The target is a DUF3558 domain-containing protein from Chlorobiaceae, possibly a single domain of it.

Target sequence: MFPGGCTNVSDTETSSISGQSARQGLIEPCELITREDAERILGEPVLKGERSEQEAVGLKLCMYNPVDTNSWGFLQVALTQSAFMPENGLPPSDIFFSIRDAMSETRQDLEGLGDSAFIATGGLYLLKDEYYISIGAGNIDRPDVQERLKRAGKQALERLELLL

Starting binder sequence: MVEELLELIKKMMKRNINDQVKRFFLQLFIIAYLAKKKGMDDIVKALYPWLEVQFDQYKRRRKDDDDDDDELIEKLIKELRKIVKEK

This is the structural model for those sequences.
Amino acid sequence: MFPGGCTNVSDTETSSISGQSARQGLIEPCELITREDAERILGEPVLKGERSEQEAVGLKLCMYNPVDTNSWGFLQVALTQSAFMPENGLPPSDIFFSIRDAMSETRQDLEGLGDSAFIATGGLYLLKDEYYISIGAGNIDRPDVQERLKRAGKQALERLELLL
Amino acid sequence: MVEELLELIKKMMKRNINDQVKRFFLQLFIIAYLAKKKGMDDIVKALYPWLEVQFDQYKRRRKDDDDDDDELIEKLIKELRKIVKEK
Repeated sequence: MFPGGCTNVSDTETSSISGQSARQGLIEPCELITREDAERILGEPVLKGERSEQEAVGLKLCMYNPVDTNSWGFLQVALTQSAFMPENGLPPSDIFFSIRDAMSETRQDLEGLGDSAFIATGGLYLLKDEYYISIGAGNIDRPDVQERLKRAGKQALERLELLL
Repeated sequence: MVEELLELIKKMMKRNINDQVKRFFLQLFIIAYLAKKKGMDDIVKALYPWLEVQFDQYKRRRKDDDDDDDELIEKLIKELRKIVKEK
């Protein structure tokens, strides 16, 4: 029962909140691919994303496992970003290109996905600016796995671009 | 030592990595190799003990088998240990 309906907003947005928001800068891979996104991509219910991280290399990871314990499906989203590593850490682009060069004989380059992208053993690898995204979904010899990787990569990139 | 790390990484890359934990290790080994080549020893020192813990936990959740991949990951971790202790 709110007689007036409208309530005063807090006027404490003094502190140039926009500047503050820009500085937070950290992006979560579970937000690049949400649980709902993962369920749609995998075609089955999944558990809540499991998070892990390693700041020394700017890595955050989101792992979606299926509710069905007999399913072999999974979707793993890794994000490497400069804002999550110590000063003078490895640039995400250096990490991406080192991995790409190591897989030069077997990688399948993809067009139109970020600055550079490829599929190779382990999944999909994608670079956009200084954000390195890696996605795993199983055996890349399977066409359905490659389709899941491409859908996940596109979704993650679209989300990343909205958050930049 | 860096050359030995790279050769083990190449062996791992020849495997069909479709397991989420093994793909995680492969990427981190490549990152550790890059860090060592660039003289970023602090990164390698931070990664090594963390990788050792992750591998021990992984092995406990899976019953131990004669798994060539597990042996390869273990060799990679040992090479990182040597690199961390190098003066």

All structures and binding outcomes here come from computational prediction, and none has been measured in an experiment.

The first candidate changes Q to E at position 20 and L to R at position 47, and is expected to be a far weaker binder than the starting design. In that design, which remains the reference, Q20 in the binder's second helix rests against target M63 and F74, while L47 in the third meets target Q54 and V57. The candidate cannot be placed reliably. Both changes bring charge to uncharged surfaces, so either could be responsible.

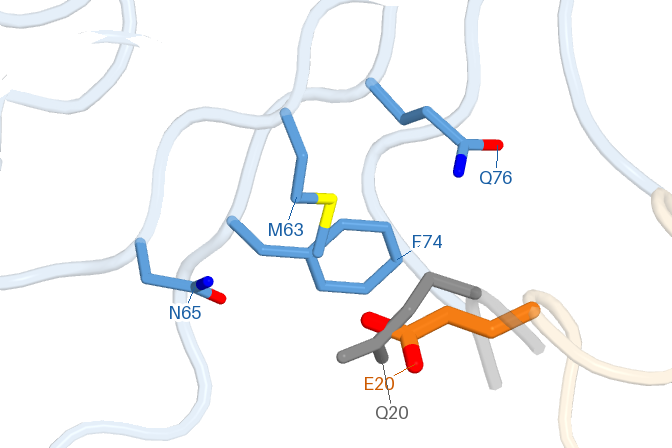
Q to E at position 20 near target M63, N65, F74 and Q76, with the old side chain gray, the new one orange and target residues blue. Dashes in these pictures mark polar contacts in a single prediction; some don't hold up in repeat predictions, and the text doesn't count them.

With I to A at position 30, in the second helix, the modelled interface improves. Alanine keeps the contact that isoleucine makes with target I99. Elsewhere, binder M13 reaches target M103 and binder K38 lies closer against target D94, although binder Q27 leaves target Y125. The smaller side chain may let the helix settle more comfortably. This candidate becomes the reference.

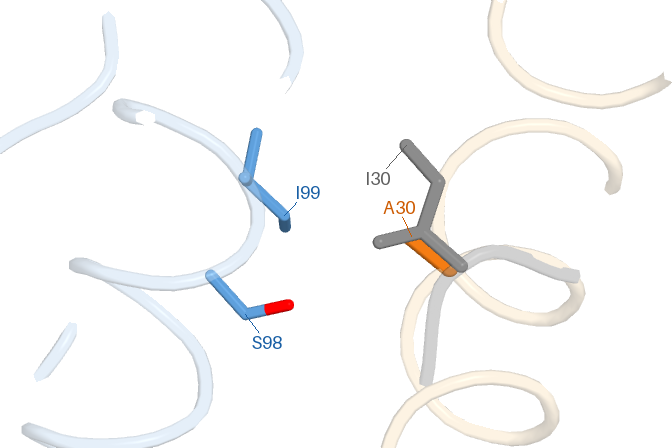
I to A at position 30, with target S98 and I99.

Changing N to K at position 16, in the loop before the second helix, is predicted to destabilize the complex. The asparagine only grazes target T121, N139 and D141. Lysine forms a salt bridge with D141, but neighboring binder I17 loses its backbone hydrogen bond to target G122. An exposed charge pair may be poor compensation for a disturbed loop, and N16 stays.

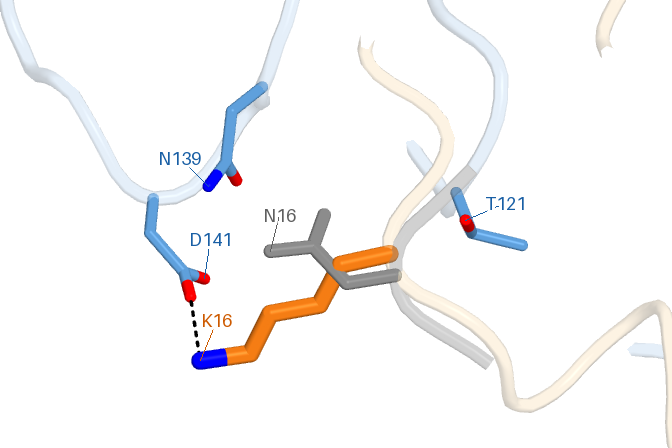
N to K at position 16, with target T121, N139 and D141.

The next candidate combines R to Q at position 23 with A to L at position 35, both in the second helix. The modelled interface deteriorates sharply, leaving no dependable arrangement to inspect. In the reference, R23 hydrogen-bonds to target Q76 and S134 and to the backbone of G122 and S134, while A35 sits at the edge of target L90. Lost hydrogen bonds or added bulk could explain the result, and neither change is kept.

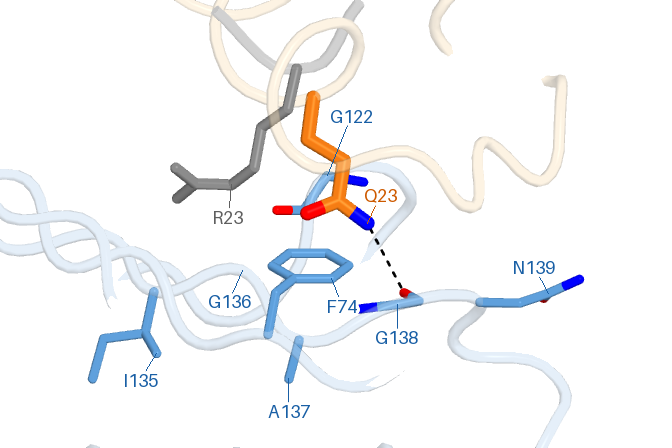
R to Q at position 23, with target F74, G122 and I135 through N139.

Q to R at position 27 is expected to give a much weaker binder. From the middle of the second helix, glutamine hydrogen-bonds to Y132 and S134 on the target's strands. With arginine, the model finds no convincing placement. A long, positive side chain may be hard to fit one turn from binder R23, which already engages S134. The reference stands.

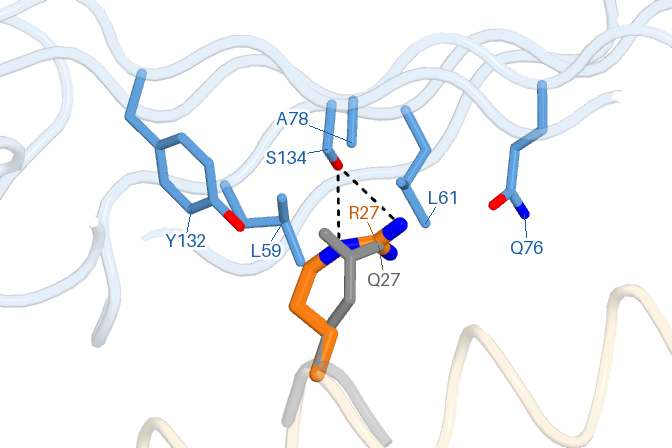
Q to R at position 27, with target L59, L61, Q76, A78, Y132 and S134.

Together, R to T at position 23 and M to K at position 40 are predicted to stabilize the complex. Threonine gives up arginine's hydrogen bonds to target Q76 and S134, but keeps the one to the G122 backbone and nestles against F74, Q76 and G136. In the loop after the second helix, lysine preserves methionine's contact with target L90 and adds a hydrogen bond to the backbone of N88.

The binder also repositions: R15 and I17 lose backbone hydrogen bonds to the target's T121–G122 loop, while M13 meets target T121 and D19 meets target F74 and G138. Evidently the arginine is dispensable, although neither change can take the credit alone. Both enter the reference.

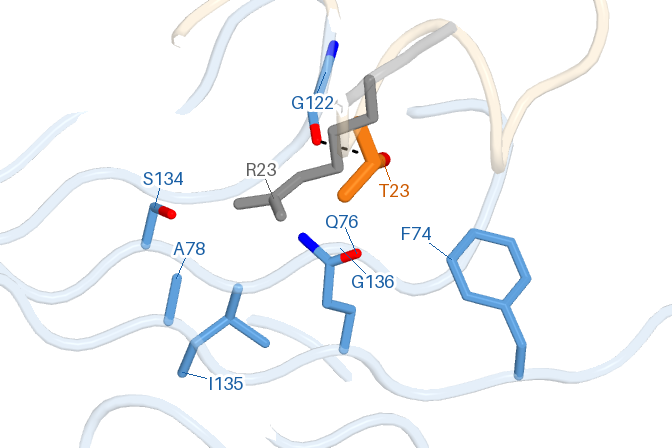
R to T at position 23, with target F74, Q76, A78, G122, S134, I135 and G136.

After Q to P at position 20, the modelled interface deteriorates markedly. Proline still touches target M63 and F74, and its backbone hydrogen-bonds to Q76, but glutamine's bond to N65 disappears. The binder shifts, pulling D19 away from target F74 and G138. Proline's rigid ring may alter the start of the helix, and Q20 is retained.

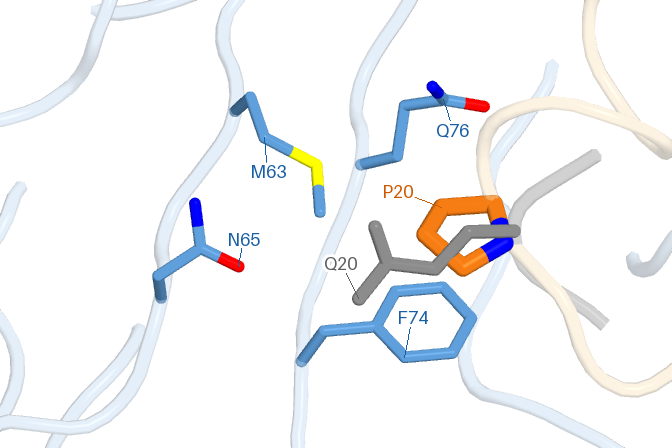
Q to P at position 20, with target M63, N65, F74 and Q76.

Q to R at position 27, now with T23 nearby, is expected to make a weaker binder than the reference. Arginine hydrogen-bonds to target Q76, S134 and the G122 backbone, much as R23 once did. However, the bond to Y132 is gone, binder K22 leaves target G122, and binder L26 leaves target M103. Removing R23 may have made room, yet glutamine still seems the better fit and stays.

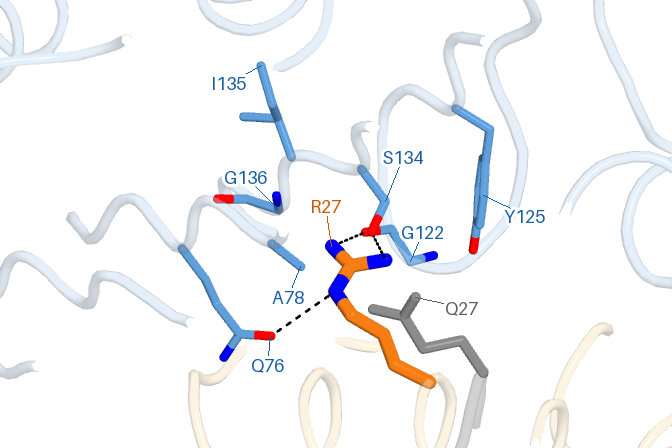
Q to R at position 27, with target Q76, A78, G122, Y125, S134, I135 and G136.

A to V at position 35 is predicted to destabilize the complex severely. Alanine only brushes target L90, yet with valine no trustworthy complex emerges. A branched side chain may crowd the interface or the binder's own helices, which would also fit the earlier result involving leucine. The change is dropped.

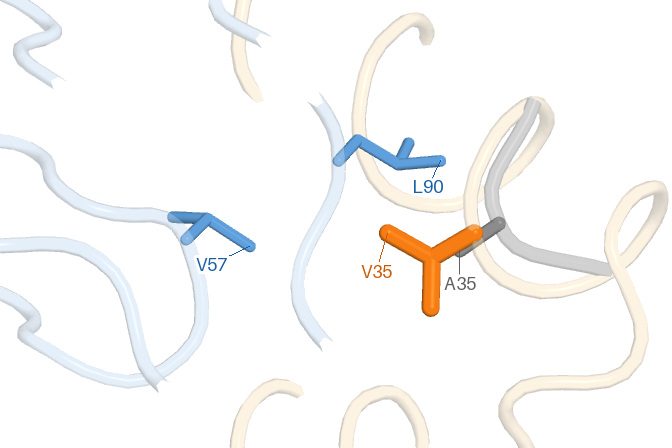
A to V at position 35, with target V57 and L90.

With D to Q at position 19, at the start of the second helix, the modelled interface is about as good as before. Glutamine lies against target F74, G138 and N139 as aspartate does, but lacks the hydrogen bond to the N139 backbone. Neither that bond nor the negative charge appears essential. The reference keeps D19.

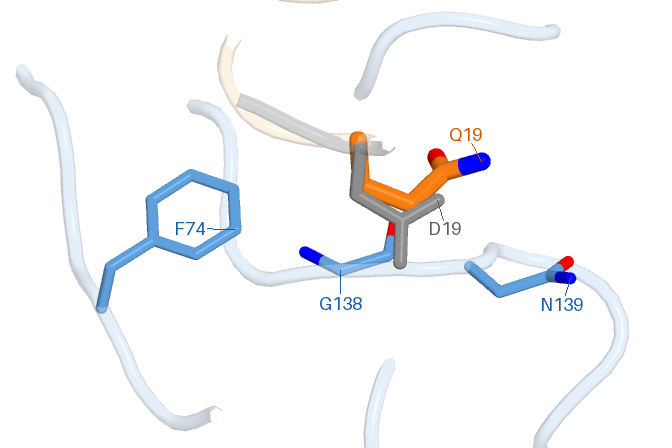
D to Q at position 19, with target F74, G138 and N139.

K to R at position 63 leaves the predicted stability essentially unchanged. In the loop after the third helix, lysine hydrogen-bonds to the backbone of target T69, whereas arginine merely skims that residue. This peripheral bond probably contributes little, and the change is not adopted.

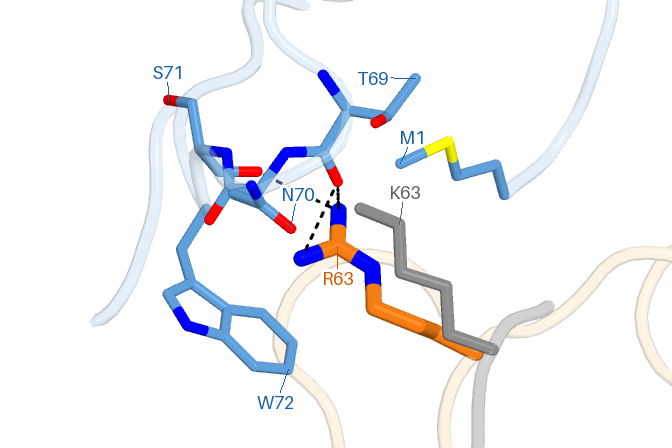
K to R at position 63, with target M1 and T69 through W72.

A to G at position 35 is expected to give a binder of similar strength. Glycine, like alanine, hardly reaches target L90. Binder I43 gains contact with target V57, while binder L34 loses contact with target D94. Set beside valine, this suggests that the position mainly needs to be small. A35 remains.

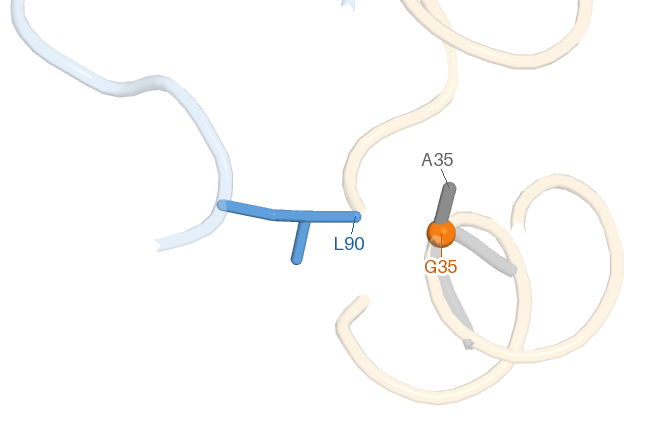
A to G at position 35, with target L90.

Pairing M to F at position 13 with Q to R at position 27 is predicted to destabilize the complex greatly. In the first helix, methionine rests on target T121, while phenylalanine turns to M103 and meets T121 through a backbone hydrogen bond. R27 again trades target Y132 for Q76 and G122. The binder moves, and its D19 loses target F74, G138 and N139. Since R27 alone costs less, phenylalanine probably adds to the penalty. Neither is kept.

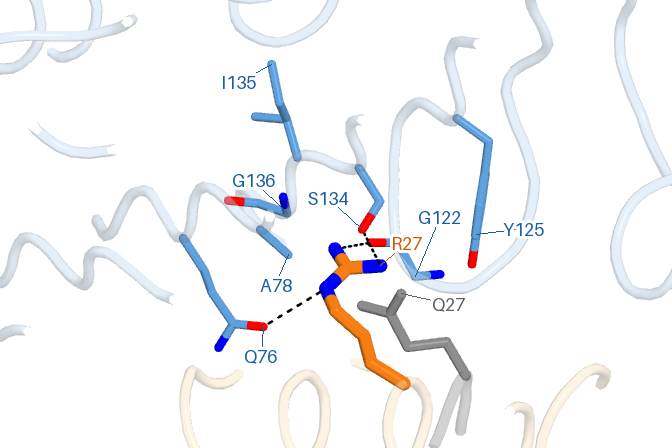
Q to R at position 27, with target Q76, A78, G122, Y125, S134, I135 and G136.

For I to L at position 31 with K to N at position 40, the modelled interface deteriorates substantially. Leucine, in the second helix, retains isoleucine's contacts with target V57 and I95. Asparagine keeps the hydrogen bond to the target N88 backbone but loses L90, and binder L34 slips off target D94. Poorer coverage of L90 or leucine's different shape could be the cause. Both are discarded.

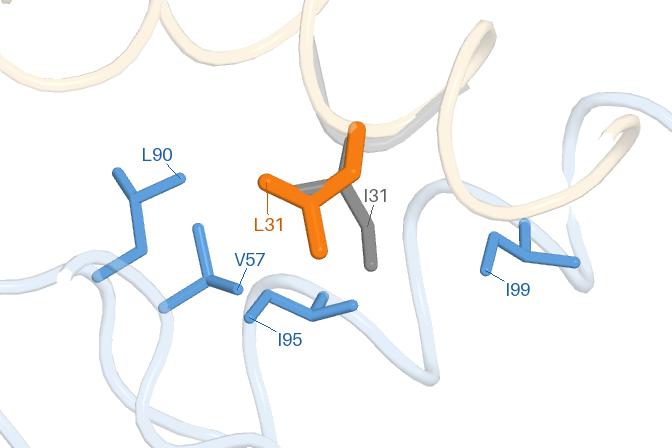
I to L at position 31, with target V57, L90, I95 and I99.

A candidate with M to F at position 13 and W to Y at position 50 is expected to be a far weaker binder. Phenylalanine exchanges target T121 for A102 and M103. In the third helix, tyrosine scarcely reaches target Q54, which tryptophan covers. Binder K14 gains a salt bridge to target E105, but the binder shifts and D19 again loses its partners. That loss accompanies both F13 candidates, hinting that the ring displaces this end of the binder. The reference is unchanged.

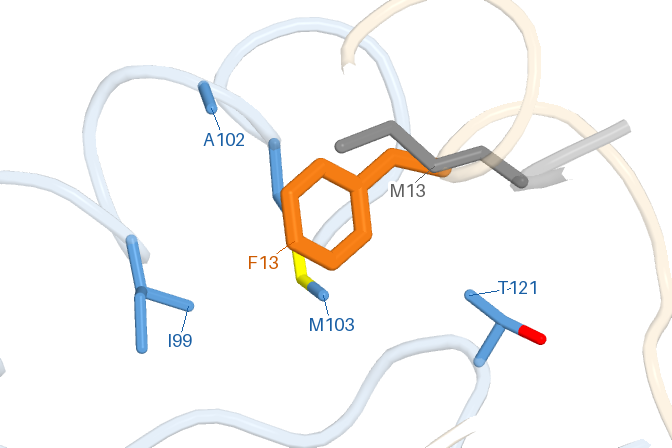
M to F at position 13, with target I99, A102, M103 and T121.

F to Q at position 24 together with W to Y at position 50 is predicted to destabilize the complex. Glutamine still meets target L61 from the second helix, but offers a polar amide in place of a hydrophobic ring, and tyrosine again falls short of target Q54. Binder K22, L26 and L28 lose target G122, M103 and L59, respectively. Either smaller side chain might loosen the fit, and neither is carried forward.

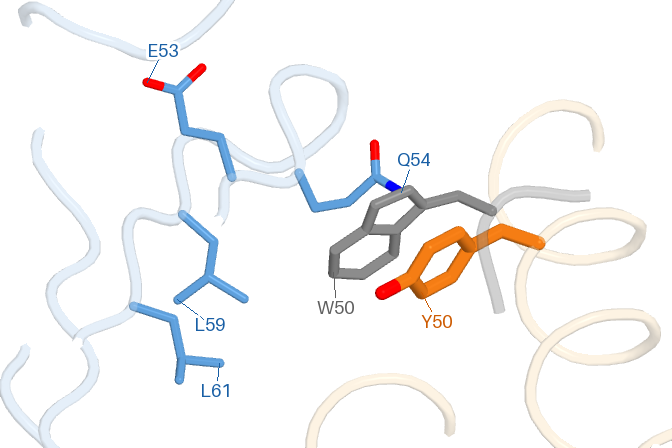
W to Y at position 50, with target E53, Q54, L59 and L61.

With D to N at position 19 and A to S at position 46, the modelled interface deteriorates steeply. Asparagine loses target G138 and N139 and only grazes F74, while binder M13 and K22 leave target T121. In the third helix, serine remains as marginal to target Q54 and A56 as alanine. Because Q19 is tolerated, lost charge alone is an unlikely cause, and the contacts do not settle which change matters. Both are set aside.

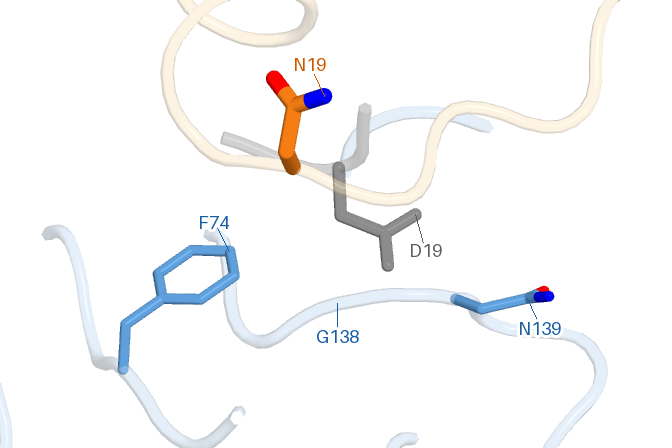
D to N at position 19, with target F74, G138 and N139.

The best design is therefore the reference carrying I to A at position 30, R to T at position 23 and M to K at position 40. It is expected to be a much stronger binder than the start, and its interface is modelled with confidence.

Final binder sequence: MVEELLELIKKMMKRNINDQVKTFFLQLFAIAYLAKKKGKDDIVKALYPWLEVQFDQYKRRRKDDDDDDDELIEKLIKELRKIVKEK

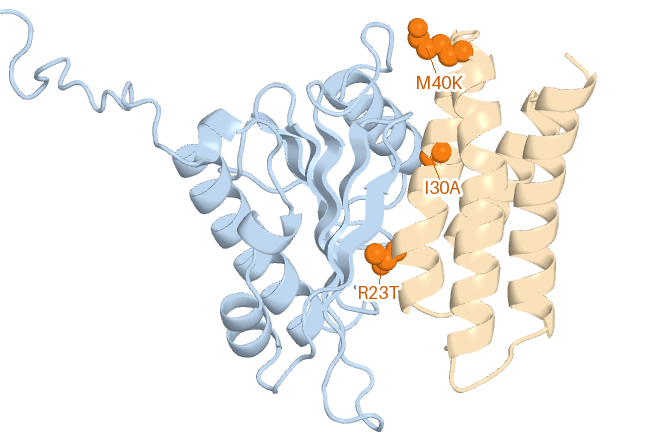
The whole final complex, with the target pale blue, the binder pale orange and side chains that differ from the start as orange spheres.

Against this target, the predictions favor a closely seated second helix with polar residues along its first half. Binder position 19 takes aspartate or glutamine against target F74, G138 and N139. Binder Q20 reaches target N65, K22 and T23 engage the target's T121–G122 loop, and Q27 hydrogen-bonds to target Y132 and S134.

Hydrophobic side chains carry much of the rest, though many are not tested singly. Binder F24 and L28 cover target L61 and L59, I31 meets target V57 and I95, and L47 and W50 lie against target Q54. Binder L34, I43 and the long lysines at 38 and 40 surround target L90, with the lysine tips reaching target D94 and N88.

The predictions also favor small residues: alanine at binder position 30, and alanine or glycine at 35. They disfavor valine at 35, proline at 20, arginine at 27, lysine at 16 and probably phenylalanine at 13. A new hydrogen bond or salt bridge appears to be worth little if it disturbs the fit of neighboring residues.